# An antibody Fv against a CsbD-like protein from Sandaracinus amylolyticus

The starting design was an antibody Fv placed against a CsbD-like domain-containing protein from Sandaracinus amylolyticus, covering a short loop and the helices on either side. All structures and binding effects described here were computed, not measured.

Target sequence: MTWDDIAARWRQLKGQVKTEFGKLDDDTFDAIGGDRERLVAALEEKYGYPKEHAVQRVDSWVSRLDLRSRPASATATT

Starting design: VH: QVQLQESGPGLVKPSETLSLTCTVSGGSIKRAAILWGWIRQPPGKGLEWIGSIFYRGTTYYNPSLKSRVTISVDTSKNQFSLKMNSMTAADTAVYYCARINYFYEEELGGKLFILLYYWGQGTLVTVSS VL: QSALTQPPSVSGAPGQRVAISCTGSSALIGPGSAVHWYQQLPRTAPKLLIYGDSFRASGVPDRFSGSQSGTSASLVITGLQPEDEADYFCQSADSSTNVIVFGTGTKVTVL

Co-folded model of the target and the binder:
């Protein structure tokens, strides 16, 4: 999963993002726009994380993310 | 980069009030999940937390010092301050200000993290007649 | 009563391993609060090294590590270097009061 893929699907990912990072309001979600550094900065602001901790939370989320396997039986695609 | 700088008098007479200010630069003091804290260290001794404040006003104090300590914030100046009454020779110490991250780690069952990530350089305050 | 106890000093030769213990009550070291470690070089402010179980602050070498078990925490330095000679403090907070407590401090001497 690349950040170009995430940026292209950002609005589609809103439910998953809000489930993972419940403190992000709609305005903050829109301002992030699928940009990794803006998501890290938003976690620092809303959660109080040190930057490296926010980076780890974001990277962990991305590693679990499977955008192309959303069909019930399909395997992941890039 | 966030930087913190203590300012105030280096010498205080016994029974008088210490007044210190911490100036925050490279970032805003108006951070909802950040505490702004004061810590002291007598020469050659350990660290003692004095108190911390969220910029909206919620304040926590060391119970052993609470009766004589006030911490406040001035958001218009990007500063927070310490006042400590009734100073004695035992209060001679280096005084530090700090920016403190406050968060719960969900992967550790909601364990609370309160950690002092950024420190000022410290200022020596001597209490002497 | 809130106290975190550390040994006053530990020493080791360059390249060796040293460990610093931090012990306290269950209110300070337990499931509710994380323990953090600071290095203080002579005449300088403390610097965050380790926070929680396994998190290193930015720029901290991987020869520094931390752990918690029961009411005890430990900082381990492997491959001891001359520049590691400093004072080391553990720190936690009482999860019910948000009172911050530092350990008594440990001087590490490199022989």
């Amino acid at each position: 999963m690349t950040w170009d893929d995430i940026a292209a699907r950002w609005r589609q990912l809103k439910g998953q993002v809000k489930t993972e990072f419940g403190k992000l309001d709609d305005d903050t979600f829109d301002a992030i726009g699928g940009d990794r550094e803006r998501l890290v900065a938003a976690l620092e602001e809303k959660y109080g994380y040190p930057k490296e901790h926010a980076v780890q939370r974001v990277d962990s989320w991305v590693s679990r993310l499977d955008l192309r396997s959303r069909p019930a039986s399909a395997t992941a695609t890039t | 980069q966030v930087q913190l700088q203590e300012s105030g008098p280096g010498l205080v007479k016994p029974s008088e009030t210490l007044s210190l200010t911490c100036t925050v630069s490279g970032g805003s003091i108006k951070r909802a999940a950040i505490l702004w804290g004061w810590i002291r260290q007598p020469p050659g001794k350990g660290l003692e937390w004095i108190g911390s404040i969220f910029y909206r006003g919620t304040t926590y104090y060391n119970p052993s010092l609470k009766s004589r300590v006030t911490i406040s914030v001035d958001t218009s100046k990007n500063q927070f301050s310490l006042k400590m009454n009734s100073m004695t020779a035992a209060d001679t110490a280096v005084y530090y200000c700090a920016r403190i991250n406050y968060f719960y780690e969900e992967e550790l069952g909601g364990k609370l993290f309160i950690l002092l990530y950024y420190w000022g350089q410290g200022t020596l305050v001597t209490v002497s007649s | 009563q809130s106290a975190l106890t550390q040994p006053p000093s530990v020493s080791g030769a360059p390249g060796q391993r040293v460990a610093i213990s931090c012990t306290g009550s269950s209110a300070l070291i337990g499931p509710g609060s994380a323990v953090h470690w600071y290095q203080q070089l002579p005449r300088t402010a403390p610097k965050l090294l380790i926070y929680g179980d396994s998190f290193r602050a930015s720029g901290v070498p991987d020869r520094f590590s931390g752990s918690q078990s029961g009411t005890s925490a430990s900082l381990v330095i492997t491959g001891l270097q001359p520049e590691d000679e400093a004072d080391y403090f553990c720190q936690s907070a009482d999860s019910s009061t948000n009172v911050i407590v530092f350990g008594t401090g440990t001087k590490v001497t490199v022989l």

Antibody residues carry the prefix H: (heavy chain) or L: (light chain) and are numbered sequentially along each chain. Residues without a prefix belong to the target.

At the target loop, H:Asn101 hydrogen-bonded to the Gly48 backbone and lay against Pro50, while H:Phe103 covered Tyr49, Pro50 and neighbouring His53. H:Tyr117 rested on Pro50 and Glu52, hydrogen-bonding to the latter. On the preceding helix, H:Arg31 formed a salt bridge with Glu45 and a hydrogen bond to the Glu44 backbone. On the following helix, H:Glu105 and the framework residue L:Tyr51 hydrogen-bonded to His53, L:Phe55 leaned on His53 and Gln56, and the L:Ser58 backbone hydrogen-bonded to Glu52. Each mutant was made from the working design, the best found up to that point.

1. The first mutant combined H:arginine 31 to proline, H:tyrosine 104 to tryptophan and L:tyrosine 51 to arginine. Predicted affinity decreased sharply. The complex could not be modelled reliably, so only the old contacts offered clues. Proline could not supply arginine's charge to Glu45, and arginine lacked the aromatic ring that had rested on His53. H:Tyr104 had only grazed Tyr49.

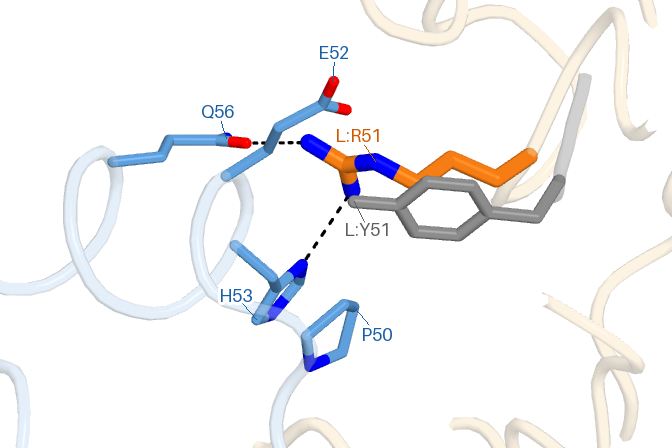
L:tyrosine 51 (gray) to arginine (orange), with target Pro50, Glu52, His53 and Gln56 in blue. In every panel, a dashed line is a polar contact in that particular model; the text counts only contacts that most of the models share.

2. Changing H:arginine 31 to asparagine, H:phenylalanine 103 to threonine and L:alanine 57 to asparagine brought a large predicted loss. No dependable binding geometry emerged. Threonine was probably too small to cover Tyr49, Pro50 and His53 as the phenyl ring had, and neutral asparagine could not keep the salt bridge to Glu45. The separate effects remained unresolved.

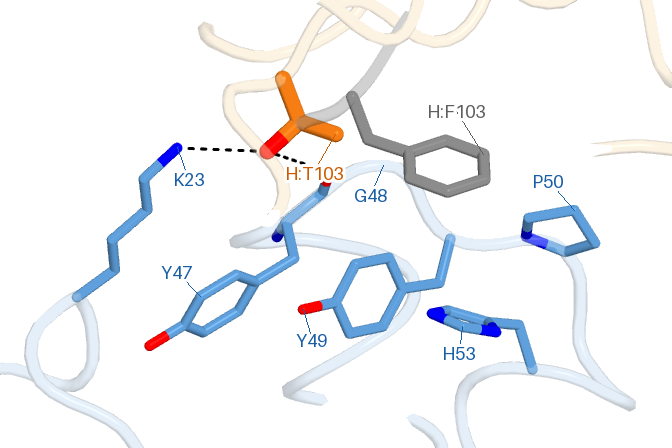
H:phenylalanine 103 to threonine, near target Tyr49, Pro50 and His53.

3. H:asparagine 101 to serine, H:phenylalanine 103 to histidine and L:arginine 56 to histidine were together predicted to weaken binding greatly. The antibody's placement became uncertain. Both heavy-chain mutations affected the hold on the target loop: serine may have been too short to reach the Gly48 backbone, and histidine offered Tyr49 and Pro50 a smaller, more polar ring.

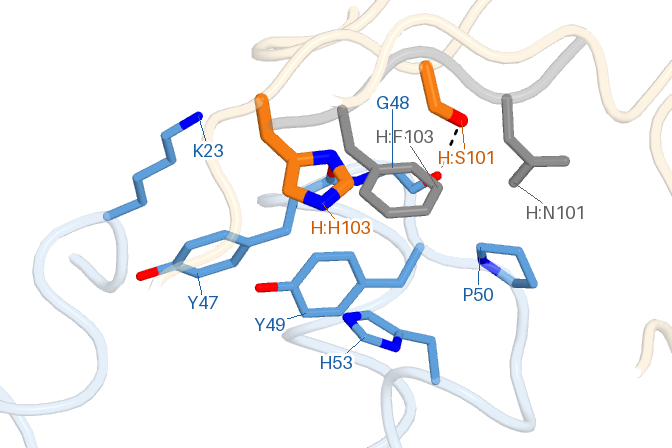
H:phenylalanine 103 to histidine and H:asparagine 101 to serine, beside target Gly48, Tyr49, Pro50 and His53.

4. With L:tyrosine 51 to lysine, L:arginine 56 to glycine and L:alanine 57 to threonine, predicted affinity decreased steeply. The model gave no trustworthy new contacts. Of the old residues, only L:Tyr51 had engaged the target closely, at His53, while the others skimmed Glu52. As in mutant 1, a flexible cation seemed a poor substitute for a ring that could both pack and hydrogen-bond, although glycine might also have loosened the antibody loop.

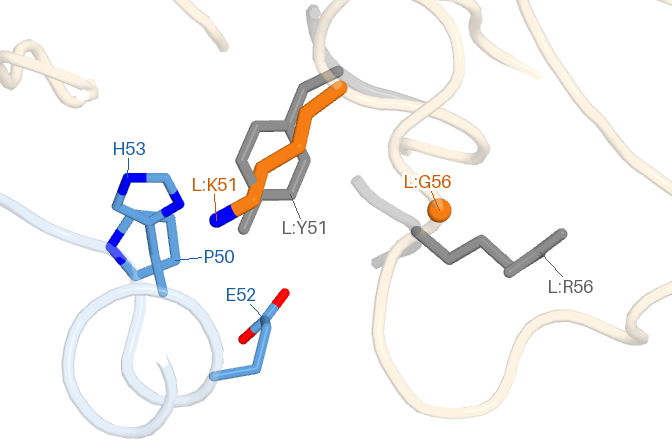
L:tyrosine 51 to lysine and L:arginine 56 to glycine, overlaid on the earlier design's pose with target Pro50, Glu52 and His53.

5. H:arginine 31 to tyrosine with L:serine 96 to lysine gave a predicted gain, and this mutant became the working design. H:Tyr31 still lay against Glu45 but gave up the salt bridge and the Glu44 hydrogen bond. Neither L:Ser96 nor L:Lys96 made a persistent contact. Elsewhere, L:Tyr51 settled onto Pro50 and L:Ser58 lost its bond to Glu52. These contacts did not readily explain the gain, which could not be assigned to either mutation alone.

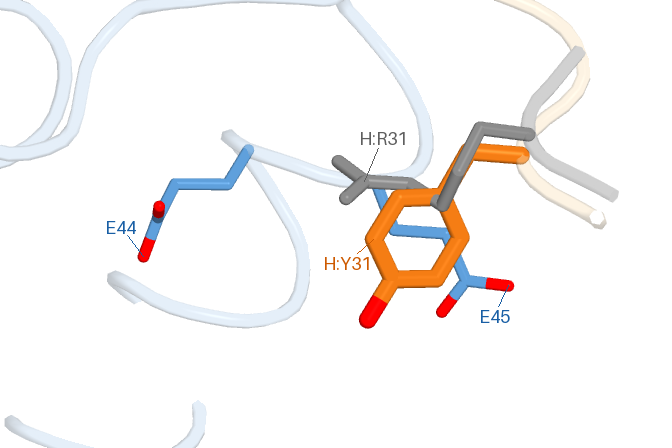
H:arginine 31 to tyrosine, with target Glu44 and Glu45.

6. H:alanine 32 to glutamate and H:tyrosine 104 to glutamate left predicted affinity about level, and neither was kept. H:Glu32 just reached Glu45, while H:Glu104 lost the tyrosine's glancing contact with Tyr49. The L:Ser58 bond to Glu52 returned, and H:Phe103 slipped off Gly48, which it covered in the working design. Both mutated positions appeared peripheral enough to accept a charge.

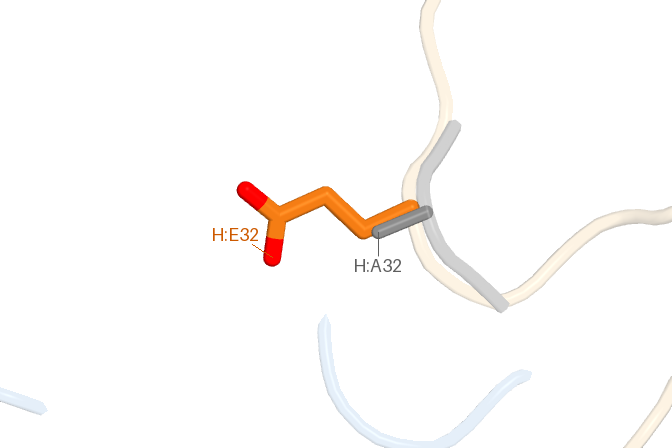
H:alanine 32 to glutamate, with no target residue near enough to be drawn.

7. H:tyrosine 55 to phenylalanine, H:tyrosine 104 to glutamate and H:tyrosine 117 to leucine were predicted to diminish binding severely. No reliable complex was obtained. H:Tyr55 had made no lasting contact, and H:Glu104 had been tolerated in mutant 6. Suspicion therefore fell on H:Leu117, which had neither a flat ring for Pro50 nor a hydroxyl for Glu52.

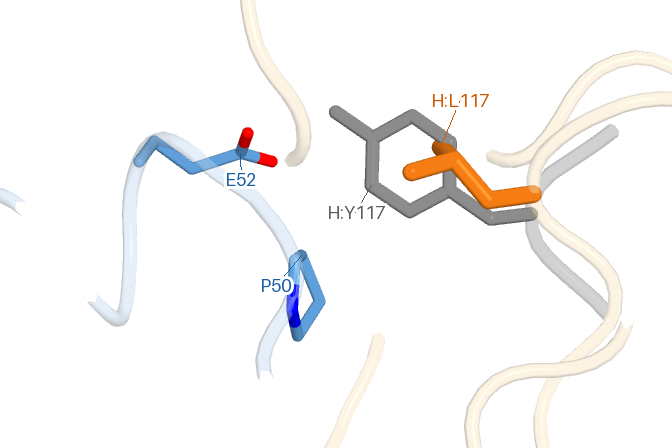
H:tyrosine 117 to leucine, with target Pro50 and Glu52.

8. The combination of H:asparagine 101 to leucine, H:phenylalanine 103 to glycine and H:tyrosine 117 to histidine produced a large predicted loss. Its binding mode was undetermined, but all the replaced residues had bordered Pro50. Leucine's side chain could not hydrogen-bond to Gly48, glycine removed a ring altogether, and histidine had less reach toward Glu52. Any of these could have contributed.

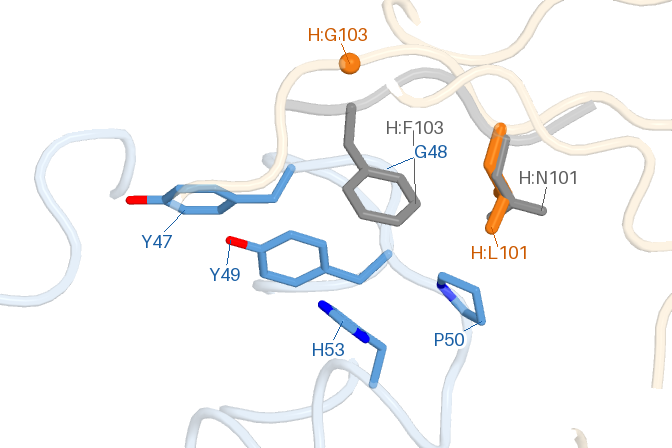
H:phenylalanine 103 to glycine and H:asparagine 101 to leucine, overlaid on the earlier design's pose with target Gly48, Tyr49, Pro50 and His53.

9. H:alanine 33 to serine and L:serine 58 to tyrosine made no appreciable difference to predicted binding and were not retained. The new H:Ser33 hydrogen-bonded to the Lys46 backbone, where alanine had only brushed the surface. L:Tyr58 stayed at the fringe of Glu52, and L:Tyr51 gained contact with that residue. The added hydrogen bond may simply have replaced one to water.

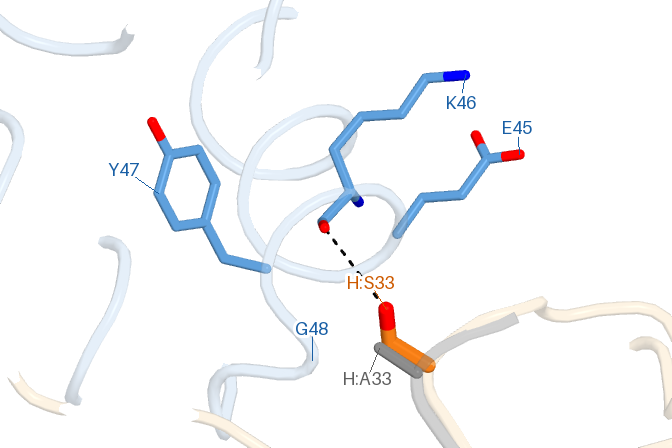
H:alanine 33 to serine, with target Glu45, Lys46, Tyr47 and Gly48.

10. After H:tyrosine 117 to isoleucine, L:arginine 56 to histidine and L:alanine 57 to arginine, predicted affinity decreased greatly. H:Ile117 still touched Pro50 but lost both the packing and the hydrogen bond at Glu52, and L:Tyr51 lifted off Pro50. L:His56 remained marginal. L:Arg57 formed a new salt bridge to Glu52, which did not rescue the mutant. Together with mutants 7 and 8, this suggested that the site favored tyrosine's combination of ring and hydroxyl.

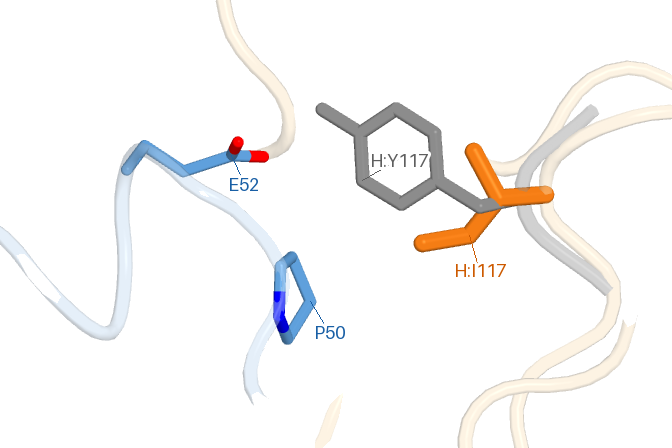
H:tyrosine 117 to isoleucine, with target Pro50 and Glu52.

11. H:tyrosine 31 to arginine, H:alanine 32 to glutamate and H:tyrosine 102 to arginine were predicted to strengthen binding, and all three joined L:Lys96 in the working design. The restored H:Arg31 regained its Glu45 salt bridge and Glu44 backbone bond, while L:Tyr51 left Pro50. H:Glu32 grazed Glu45, and H:Arg102, like the tyrosine before it, only skirted Tyr47 and Gly48. Renewed charge pairing was a plausible cause, but it was not isolated, and mutant 5 had improved while losing the same pairing.

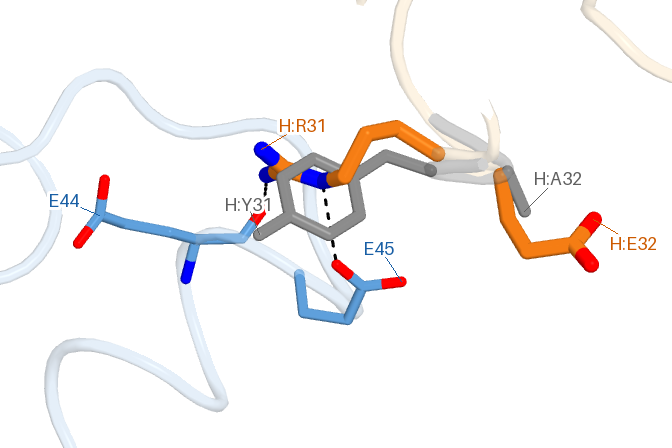
H:tyrosine 31 to arginine and H:alanine 32 to glutamate, with target Glu44 and Glu45.

12. With H:glutamate 32 to proline and L:aspartate 53 to asparagine, predicted affinity was essentially unchanged, and the working design stood. Proline touched Glu45 as lightly as glutamate had, and the light-chain position had no stable contact in either form. Neither negative charge seemed necessary in this setting.

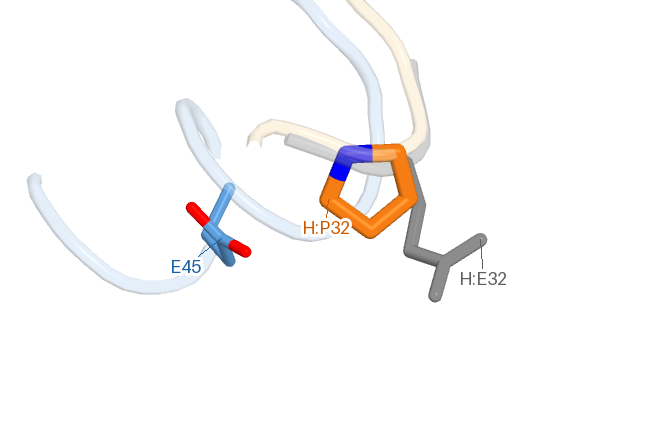
H:glutamate 32 to proline, with target Glu45.

13. H:leucine 115 to isoleucine and L:phenylalanine 55 to valine yielded neither a clear predicted gain nor a loss, and were not carried forward. Isoleucine preserved leucine's nonpolar contact with Pro50, but the smaller valine no longer reached His53. L:Tyr51 also lost its hydrogen bond to His53, and H:Phe103 left Gly48. Meanwhile, H:Glu105 and H:Glu107 formed salt bridges with Arg57, which may have compensated, although H:Glu107 also approached the like-charged Glu20.

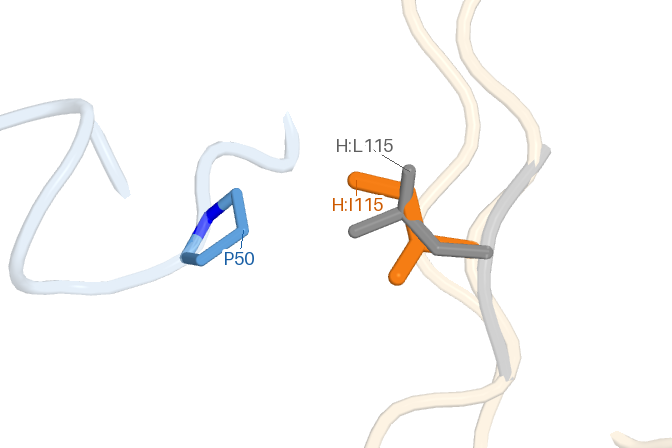
H:leucine 115 to isoleucine, with target Pro50.

14. H:arginine 102 to proline and H:glutamate 107 to leucine were predicted to weaken binding drastically. H:Leu107 came to rest on Arg57 and L:Tyr51 on Glu52, while H:Phe103 parted from Gly48 and L:Phe55 from His53. Mutant 13 had tolerated both losses, so contacts alone gave no clear explanation. Proline may have constrained the backbone between H:Asn101 and H:Phe103, and leucine could not offer the charge pairing with Arg57 seen in that mutant.

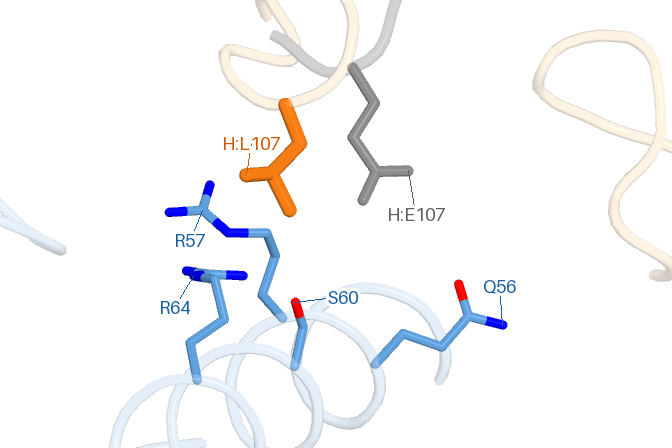
H:glutamate 107 to leucine, with target Gln56, Arg57, Ser60 and Arg64.

15. H:tyrosine 104 to glutamate and H:leucine 115 to phenylalanine were predicted to boost binding, and both entered the working design. H:Phe115 lay on Pro50 as leucine had, while H:Asn101 and H:Phe103 ceased to pack there. H:Glu104 made no lasting contact, but salt bridges appeared from H:Glu106 to Arg57 and from H:Glu32 to Lys46, with H:Glu32 also near the like-charged Glu45. Aromatic faces generally suit proline rings, so better packing may have helped, as may the new ion pairs. Neither mutation was tested alone.

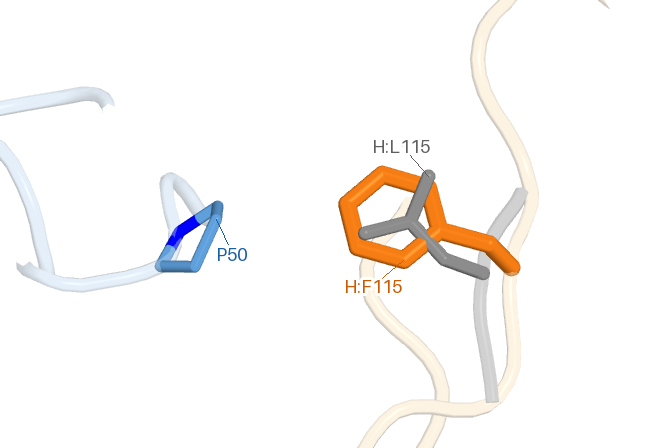
H:leucine 115 to phenylalanine, with target Pro50.

Mutant 15 was the best design overall, with a large predicted gain over the start. It carried H:Glu32, H:Arg102, H:Glu104, H:Phe115 and L:Lys96, and its interface was modelled with confidence.

Final design: VH: QVQLQESGPGLVKPSETLSLTCTVSGGSIKREAILWGWIRQPPGKGLEWIGSIFYRGTTYYNPSLKSRVTISVDTSKNQFSLKMNSMTAADTAVYYCARINRFEEEELGGKLFIFLYYWGQGTLVTVSS VL: QSALTQPPSVSGAPGQRVAISCTGSSALIGPGSAVHWYQQLPRTAPKLLIYGDSFRASGVPDRFSGSQSGTSASLVITGLQPEDEADYFCQSADSKTNVIVFGTGTKVTVL

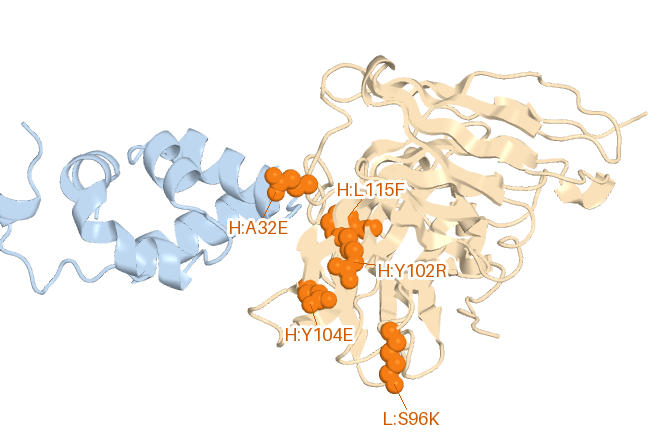
The final complex, with the target in pale blue, the antibody in pale orange and the side chains that differ from the start as orange spheres.

The predictions favored a binder that surrounded the target's Gly48 to His53 segment with aromatic rings and hydrogen bonds. H:Phe103 supplied a nonpolar ring for Gly48, Tyr49 and His53, and H:Asn101 an amide for the exposed loop backbone. H:Tyr117 and L:Tyr51 each combined a ring with a hydroxyl, for Glu52 and His53 respectively. Pro50 accepted several hydrophobic partners, with H:Phe115 in the best design. Around this core, H:Glu105 hydrogen-bonded to His53, and complementary charges paired H:Arg31 with Glu45, H:Glu32 with Lys46 and H:Glu106 with Arg57, although the first two proved replaceable.

The predictions disfavored smaller or more polar residues in place of H:Phe103, cations in place of L:Tyr51, every tested replacement of H:Tyr117 or H:Asn101, and H:Pro102 combined with H:Leu107. These preferences were inferred from mutations made in groups. An extra hydrogen bond or salt bridge at the rim did not ensure a predicted gain, and every gain came with the core residues retained.